# Design review: an antibody Fv against HipA N-terminal subdomain 1

The target is a HipA N-terminal subdomain 1 domain-containing protein from Gammaproteobacteria.

Target sequence: MSEVLAVANVFMSGQLAGQLTRCKTTYTFQYDKDYISNKGIPLSYSLPLQHQTFSNDALFPYFTGLLSEGWLLDLQSKTQHIDKNDAFTLLVKNGHDLAGAITIELSNLPEKIR

Starting Fv, with VH and VL each numbered sequentially: VH: QVQLQESGPGLVKPSETLSLTCTVSGFSVEDNPLHWVRQAPGKGLEWLGVISPMELIDYNTPFTSRLTISVDTSKNQFSLKLSSVTAADTAVYYCARGDDDSLDHWGQGTLVTVSS VL: EIVLTQSPDFQSVTPKEKVTITCRASQSVNSRFHWYQQKPDQSPKLLIKHASTLESGIPSRFSGSGSGTDFTLTINSLEAEDAATYYCQQSIRLPRTFGQGTKLEIK

Backbone model:
């Protein structure tokens, strides 16, 4: 069972769309069931609305595409003391300054497994 | 056997820094989000901030310039520092463990009075 | 920030009565919503998590319902030991926020 390291809530236009989870060796994303029931807009064509969890060995490209690039990414990395290759931490730390209608906030969890 | 215990000075002078430590047992400070909540005498609960696993920190908006939350994993403790205190900061301060999106265990609380 | 407004602020109640406390959120919190009990001179205690899930060790006379913006805590047959202040809390957004509290006293 993969150990959960951090969970972030992903909001689309102020509505909870789902949770992005960083595990030891993978990332998962799961849409919130209320978001699906209310026929929310899918985050991207590669993340269609579904109840089943998405899983990937690396951070989903949609999320890496929300990050700053170039000199601004370098500035954020240096001033926040975060490895610029640590996309998940950069997303959470800058979660209110992302492109589009997306905000990302750290969840109050994870629940401890075992 | 999960326990949290606040400690620190009960009296702090205005304009100084309030400093509290929460000592944790029955789990590691690395495993759960850890919160500070306060309650002024006769008033309700006010959430101050959280330090989550991987030392990700968020503060309640009025406190972002005055509040520091930190963790010492070797002592299994986490701490609160609130600078430039006034009488309005007089309160019982609680540390609490986050689990399953709620605050499932709380310390007994410690009263801090800000007075000359 | 999400404001939680409880009603009533205060209620004087008779043992064995059914008691209802409500909490309204300024915007949807889905079911990321919890109830706490605080007896005089004690720390808060988690009663109900995720709007309706009773925490282990809490008597079955307590129940919670609601989702979105309107939530209810019910005590089906009040006991004297239930005299306390009750707080709602949302966990969907930072900062976490509490309701202002509802104090129950025994007549």
């Amino acid at each position: 069972m993969s150990e959960v390291l951090a969970v972030a809530n992903v909001f689309m236009s102020g509505q909870l769309a789902g949770q992005l989870t960083r595990c030891k060796t993978t990332y998962t994303f799961q849409y919130d069931k209320d978001y699906i029931s209310n026929k929310g807009i899918p985050l991207s064509y590669s993340l269609p609305l579904q109840h089943q969890t998405f899983s990937n060995d690396a951070l989903f490209p949609y999320f890496t595409g929300l990050l700053s690039e170039g000199w601004l990414l370098d500035l954020q990395s240096k001033t926040q003391h975060i490895d610029k290759n640590d996309a998940f931490t950069l997303l959470v730390k800058n979660g209110h300054d992302l492109a589009g209608a997306i905000t990302i906030e750290l969840s109050n969890l994870p629940e401890k497994i075992r | 056997q999960v326990q949290l215990q606040e400690s620190g000075p009960g009296l702090v002078k205005p304009s100084e820094t309030l400093s509290l430590t929460c000592t944790v047992s029955g789990f590691s400070v690395e495993d759960n989000p850890l919160h500070w909540v306060r309650q002024a005498p006769g008033k309700g609960l006010e959430w101050l901030g959280v330090i989550s696993p991987m030392e990700l920190i968020d503060y309640n908006t009025p406190f972002t310039s005055r509040l520091t939350i930190s963790v010492d994993t070797s002592k299994n403790q986490f701490s609160l520092k609130l600078s430039s205190v006034t009488a309005a900061d007089t309160a019982v301060y609680y540390c609490a463990r986050g689990d399953d999106d709620s605050l499932d265990h709380w310390g007994q609380g410690t009263l801090v009075t800000v007075s000359s | 920030e999400i404001v939680l407004t409880q009603s009533p602020d205060f209620q004087s109640v008779t043992p064995k009565e059914k008691v209802t406390i409500t909490c309204r959120a300024s915007q949807s919190v889905n079911s990321r919503f919890h109830w706490y009990q605080q007896k005089p001179d004690q720390s808060p205690k988690l009663l109900i998590k995720h709007a309706s899930t009773l925490e282990s060790g809490i008597p079955s006379r307590f129940s919670g319902s609601g989702s979105g913006t309107d939530f209810t805590l019910t005590i089906n047959s009040l006991e004297a030991e239930d005299a306390a202040t009750y707080y709602c809390q949302q966990s969907i957004r930072l900062p976490r926020t509490f309701g202002q509290g509802t104090k129950l006293e025994i007549k």

All structures and changes in binding described here are computed predictions, and none has been confirmed by measurement.

## 1. VH E30R

VH Glu30, in CDR-H1, makes no lasting contact with the target. Under E30R, the interface is predicted to become stronger, and the mutant becomes the running best.

The arginine finds no stable partner either. Elsewhere, VH Met54 gains packing against target Ala6 and Phe88, while VH Asp31 loses its salt bridge to target Lys112. The benefit is probably indirect, through charge or loop placement.

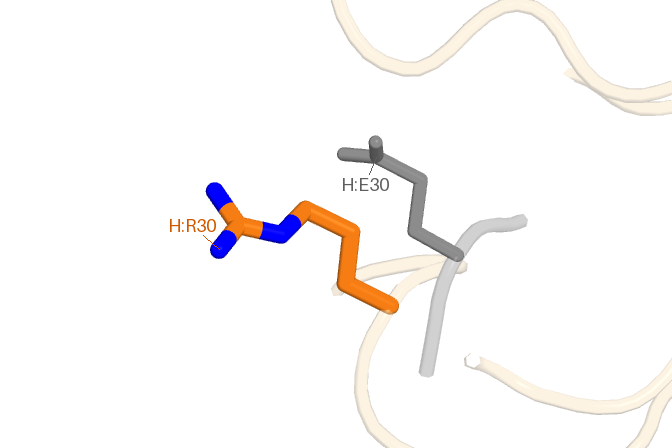
VH E30R, with the old side chain gray and the new one orange; target residues, blue in close-ups, are too distant to appear here. Only one of the repeated predictions is pictured each time, with dashes for its possible hydrogen bonds; the text follows the consensus of the predictions, so the two can differ.

## 2. VL L94F

VL Leu94, in CDR-L3, rests against target Glu105 and hydrogen-bonds to it through the backbone. Predicted engagement of the target wanes sharply with L94F, so leucine stays.

The mutant cannot be placed reliably on the target, leaving its contacts unknown. A rigid aromatic ring may be too bulky for this site.

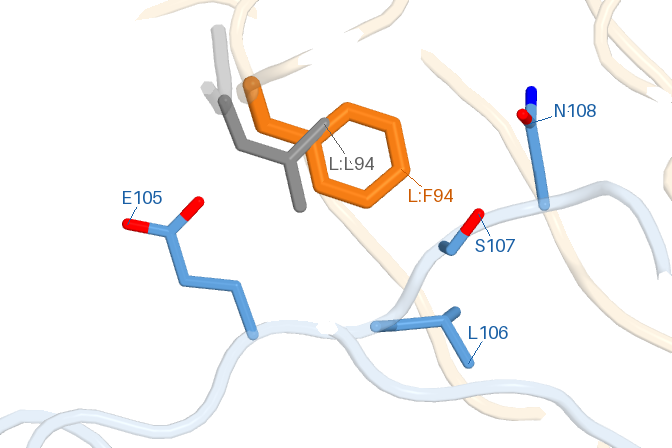
VL L94F beside target Glu105, Leu106, Ser107 and Asn108.

## 3. VH D58S

VH Asp58, in CDR-H2, only grazes target Leu106. The binder bearing D58S is predicted to perform about like the running best, which stays unchanged.

Serine keeps that faint contact. VH Pro53 now meets target Leu5, and VH Leu56 meets target Phe88 and Thr89, but the added packing brings no clear benefit in this background.

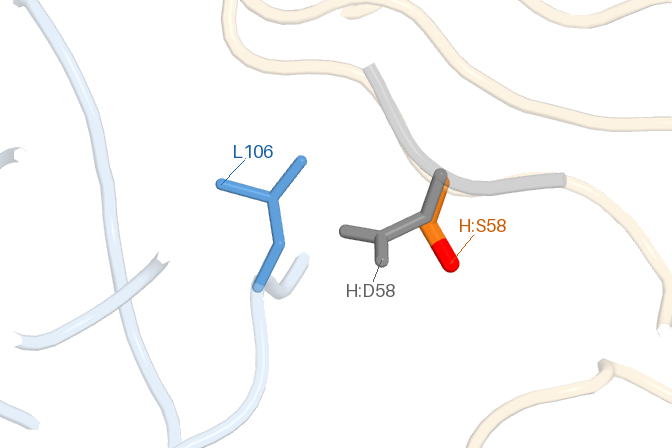
VH D58S beside target Leu106.

## 4. VL R32K

VL Arg32, in CDR-L1, brushes target Asn9, Leu16, Gln19 and Ser107. Introducing R32K lowers the predicted affinity, and arginine is retained.

Lysine reaches only target Leu16 and Gln19, and VH Met54 loses its packing against target Ala6. Since the charge is conserved, arginine's length and broad guanidinium group probably matter.

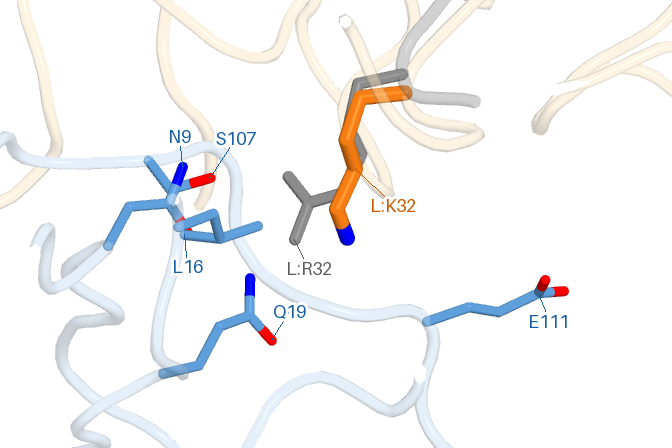
VL R32K with target Asn9, Leu16, Gln19, Ser107 and Glu111.

## 5. VH I57T

VH Ile57, in CDR-H2, makes glancing contact with target Lys93. Relative to the running best, I57T seems to favor complex formation in the model, and it is carried forward.

Threonine lightly touches target Lys93 and Leu106, and VH Pro53 settles against target Leu5. A smaller, polar side chain may suit the neighboring lysine and help the loop seat itself.

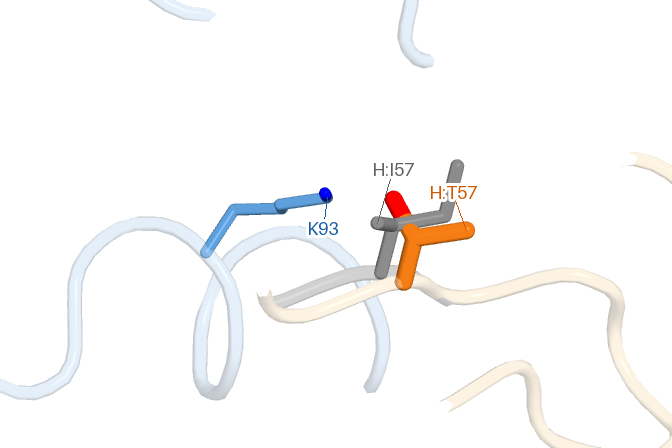
VH I57T beside target Lys93.

## 6. VL R96Q

VL Arg96, in CDR-L3, hydrogen-bonds to target Asn108. Per the model, binding after R96Q moves sharply upward, and the mutation joins VH E30R/I57T in the running best.

Glutamine only skims target Asn108, and the gains appear in CDR-H3. VH Asp99 forms a salt bridge with target Lys112, VH Asp100 hydrogen-bonds to that lysine's backbone, and VH Asp101 pairs backbone to backbone with target Leu109. Removing a long, positive side chain plausibly frees this acidic loop to engage the target's C-terminal segment.

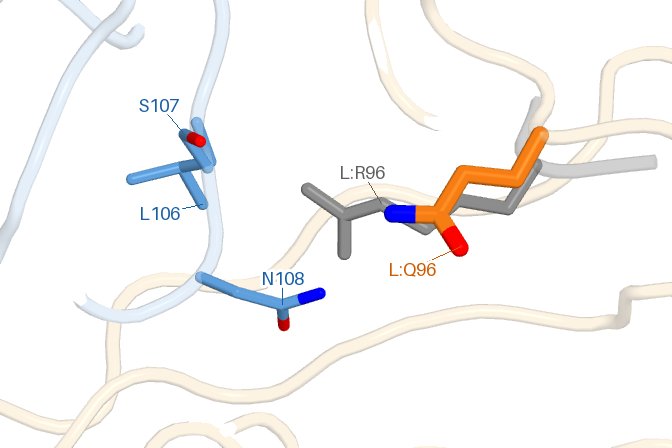
VL R96Q with target Leu106, Ser107 and Asn108.

## 7. VH D100S

VH Asp100, in CDR-H3, lies against target Lys112, hydrogen-bonds to its backbone and forms a salt bridge with target Arg114. Under D100S, the modelled interface becomes neither clearly stronger nor weaker, and aspartate stays.

Serine instead makes a backbone-to-backbone hydrogen bond with target Leu109. This may offset the lost contacts, and the salt bridge appears dispensable.

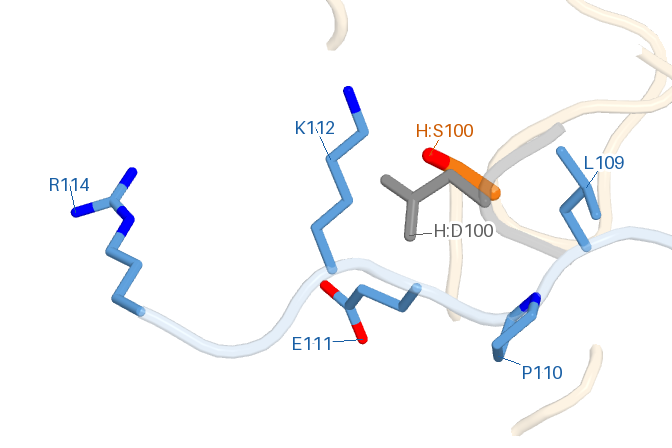
VH D100S with target Leu109, Pro110, Glu111, Lys112 and Arg114.

## 8. VH R30E

In the running best, VH Arg30 just reaches target Glu3 and Val4, and R30E restores the starting residue. Computed engagement of the target wanes, so arginine is kept.

Glutamate holds no persistent contact, although VH Asp101 gains a backbone hydrogen bond to target Asn108. Both directions of the swap fit a preference for positive charge near target Glu3.

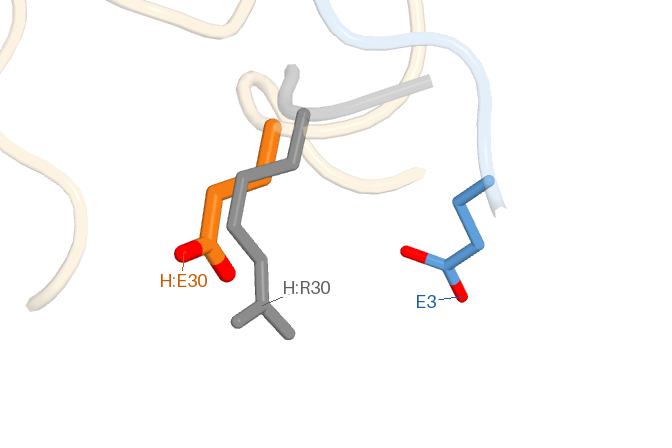
VH R30E near target Glu3.

## 9. VL N30P

VL Asn30, in CDR-L1, sits against target Asp34, a helix residue. The binder bearing N30P is predicted to underperform the running best by a wide margin and is set aside.

Proline keeps only a marginal contact with target Asp34. It lacks asparagine's polar amide and restricts the backbone, either of which could account for the loss.

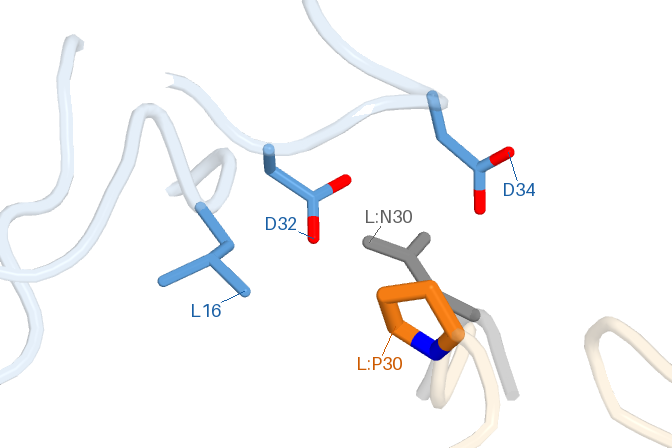
VL N30P with target Leu16, Asp32 and Asp34.

## 10. VH D99Y

VH Asp99, in CDR-H3, forms a salt bridge with target Lys112. Introducing D99Y lowers the expected affinity, and aspartate remains.

Tyrosine finds no consistent partner, and VH Asp100 no longer lies against target Lys112. The negative charge probably helps hold that lysine against the loop.

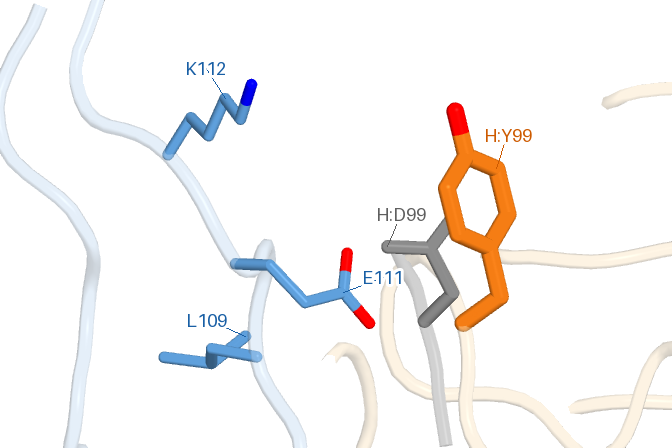
VH D99Y with target Leu109, Glu111 and Lys112.

## 11. VH G98Y

VH Gly98, in CDR-H3, lightly contacts target Asn108 and Leu109. Relative to the running best, G98Y is predicted to strongly disfavor complex formation, so glycine stays.

Tyrosine packs against target Asn108, Leu109 and Pro110 and hydrogen-bonds to the asparagine's backbone. However, target Lys112 loses its salt bridge to VH Asp99 and its hydrogen bond to VH Asp100, and VH Leu56 leaves target Val92. The ring likely wins local contacts by displacing more useful ones.

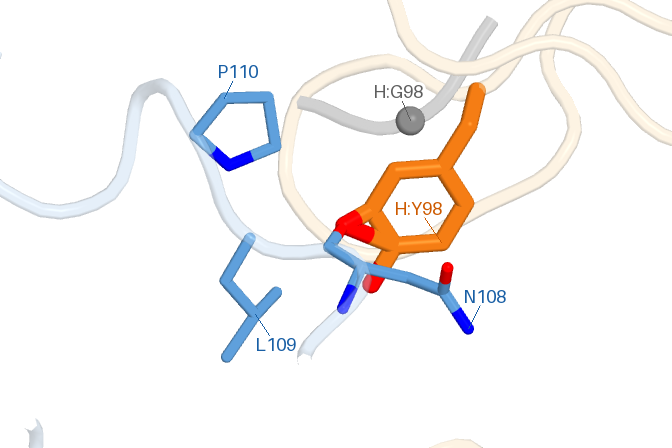
VH G98Y with target Asn108, Leu109 and Pro110.

## 12. VH D58S

VH Asp58 still grazes target Leu106, but D58S now enters a background containing VH I57T and VL R96Q. Per the model, binding moves upward, and this mutant becomes the running best.

Serine's contact is equally faint, and VL Ile92 loses its packing against target Phe11, so the contacts do not explain the gain. The contrast with mutant 3 suggests that the effect depends on the background.

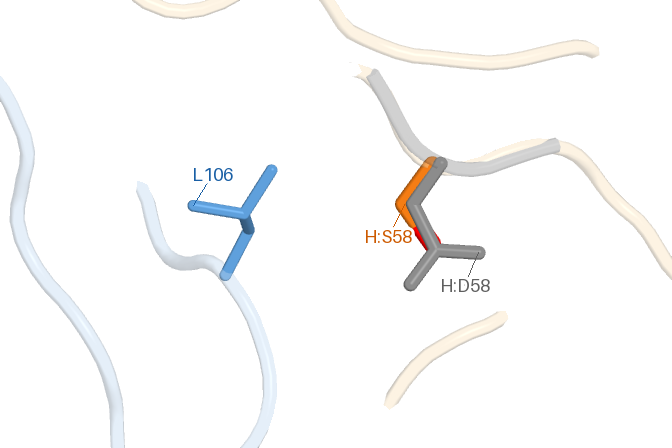
VH D58S next to target Leu106.

## 13. VH S58N

VH Ser58, in CDR-H2, sits just within reach of target Leu106. Under S58N, the interface is predicted to become much weaker, and serine is retained.

Asparagine touches the same residue just as lightly, offering no explanation. Aspartate and asparagine are both larger than serine, so size may matter, and removing the negative charge is evidently not enough.

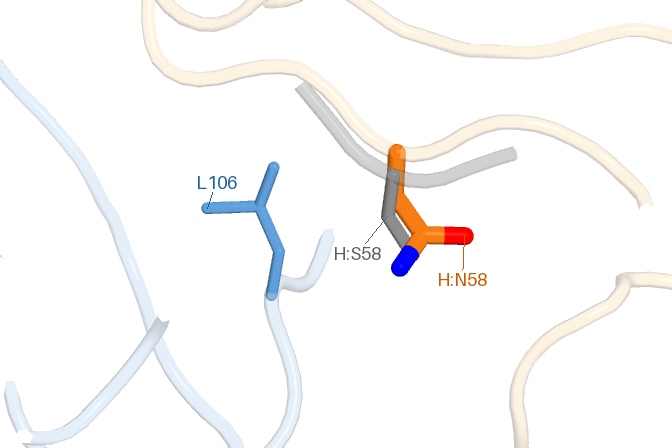
VH S58N beside target Leu106.

## 14. VL N30K

VL Asn30 rests against target Asp34, and N30K places a positive charge there. Modelled engagement of the target wanes steeply, and the mutant is dropped.

Lysine forms salt bridges with target Asp32 and Asp34 and leans on target Leu16. Meanwhile, VL Ile92 loses target Leu16, VH Ser52 loses target Ala6, and VH Asp101 loses its backbone hydrogen bond with target Leu109. The longer side chain may shift the whole Fv, at a cost that charge pairing cannot repay.

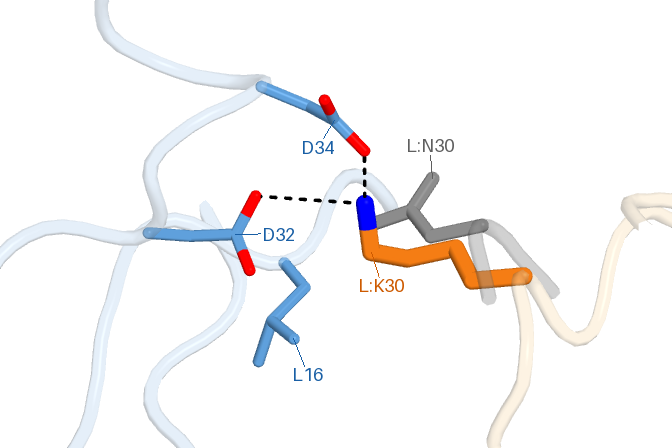
VL N30K with target Leu16, Asp32 and Asp34.

## 15. VH D31N

VH Asp31, in CDR-H1, lies close to target Glu3, which is also negative. The binder bearing D31N performs much like the running best in the prediction and is not carried forward.

Asparagine removes the like-charge pairing and brushes target Leu109. Any repulsion is probably mild, perhaps because the target's N-terminal loop can move away.

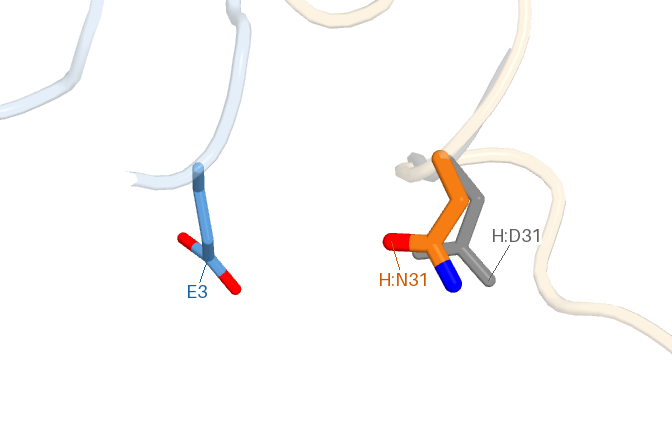
VH D31N near target Glu3.

## 16. VL N30Y

N30Y puts an aromatic ring where VL Asn30 meets target Asp34. Introducing it greatly lowers the predicted affinity, so asparagine stays.

Tyrosine lies against target Leu16 and hydrogen-bonds to its backbone, and VL Ile92 regains target Phe11. However, VH Asp99 and Asp100 lose their hold on target Lys112. With proline and lysine also disfavored, the position seems to need asparagine's compact, polar shape.

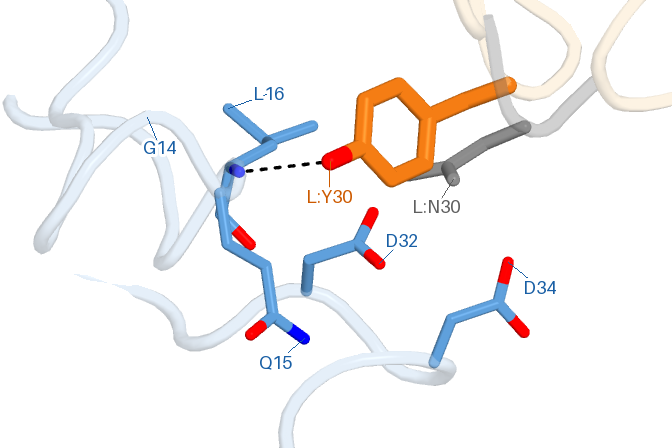
VL N30Y with target Gly14, Gln15, Leu16, Asp32 and Asp34.

## The best design and what the target favors

The overall best is mutant 12, carrying VH E30R/I57T/D58S and VL R96Q. It is predicted to bind far better than the start, and its interface is modelled with confidence.

Final Fv: VH: QVQLQESGPGLVKPSETLSLTCTVSGFSVRDNPLHWVRQAPGKGLEWLGVISPMELTSYNTPFTSRLTISVDTSKNQFSLKLSSVTAADTAVYYCARGDDDSLDHWGQGTLVTVSS VL: EIVLTQSPDFQSVTPKEKVTITCRASQSVNSRFHWYQQKPDQSPKLLIKHASTLESGIPSRFSGSGSGTDFTLTINSLEAEDAATYYCQQSIRLPQTFGQGTKLEIK

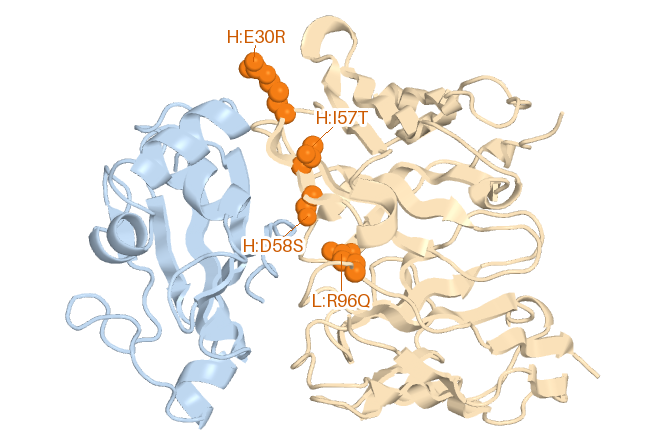
The final complex, with the target pale blue, the binder pale orange and the side chains that differ from the start as orange spheres.

The predictions favor a binder that holds the target's C-terminal stretch, from Glu105 to Lys112. VL Arg93 and Leu94 engage target Glu105, VH Pro33 and His35 meet target Asn108, and the backbone of VH Asp101 pairs with target Leu109. An acidic side chain at VH 99 suits target Lys112, whereas VH 100 tolerates serine. In CDR-H2, the nonpolar VH Pro53, Met54 and Leu56 cover a patch that includes target Leu5, Ala6, Phe88, Val92 and Leu106, although no mutant tests these positions directly.

Around this core, the predictions prefer arginine at VH 30 and VL 32, threonine at VH 57, asparagine at VL 30 and, strongly, glutamine over arginine at VL 96. Serine is preferred at VH 58 in the final background. They argue against aromatic bulk at VH 98 and VL 94, asparagine at VH 58, and proline, lysine or tyrosine at VL 30. New local contacts deserve caution whenever they loosen the modelled hold of CDR-H3 on target Leu109 or Lys112.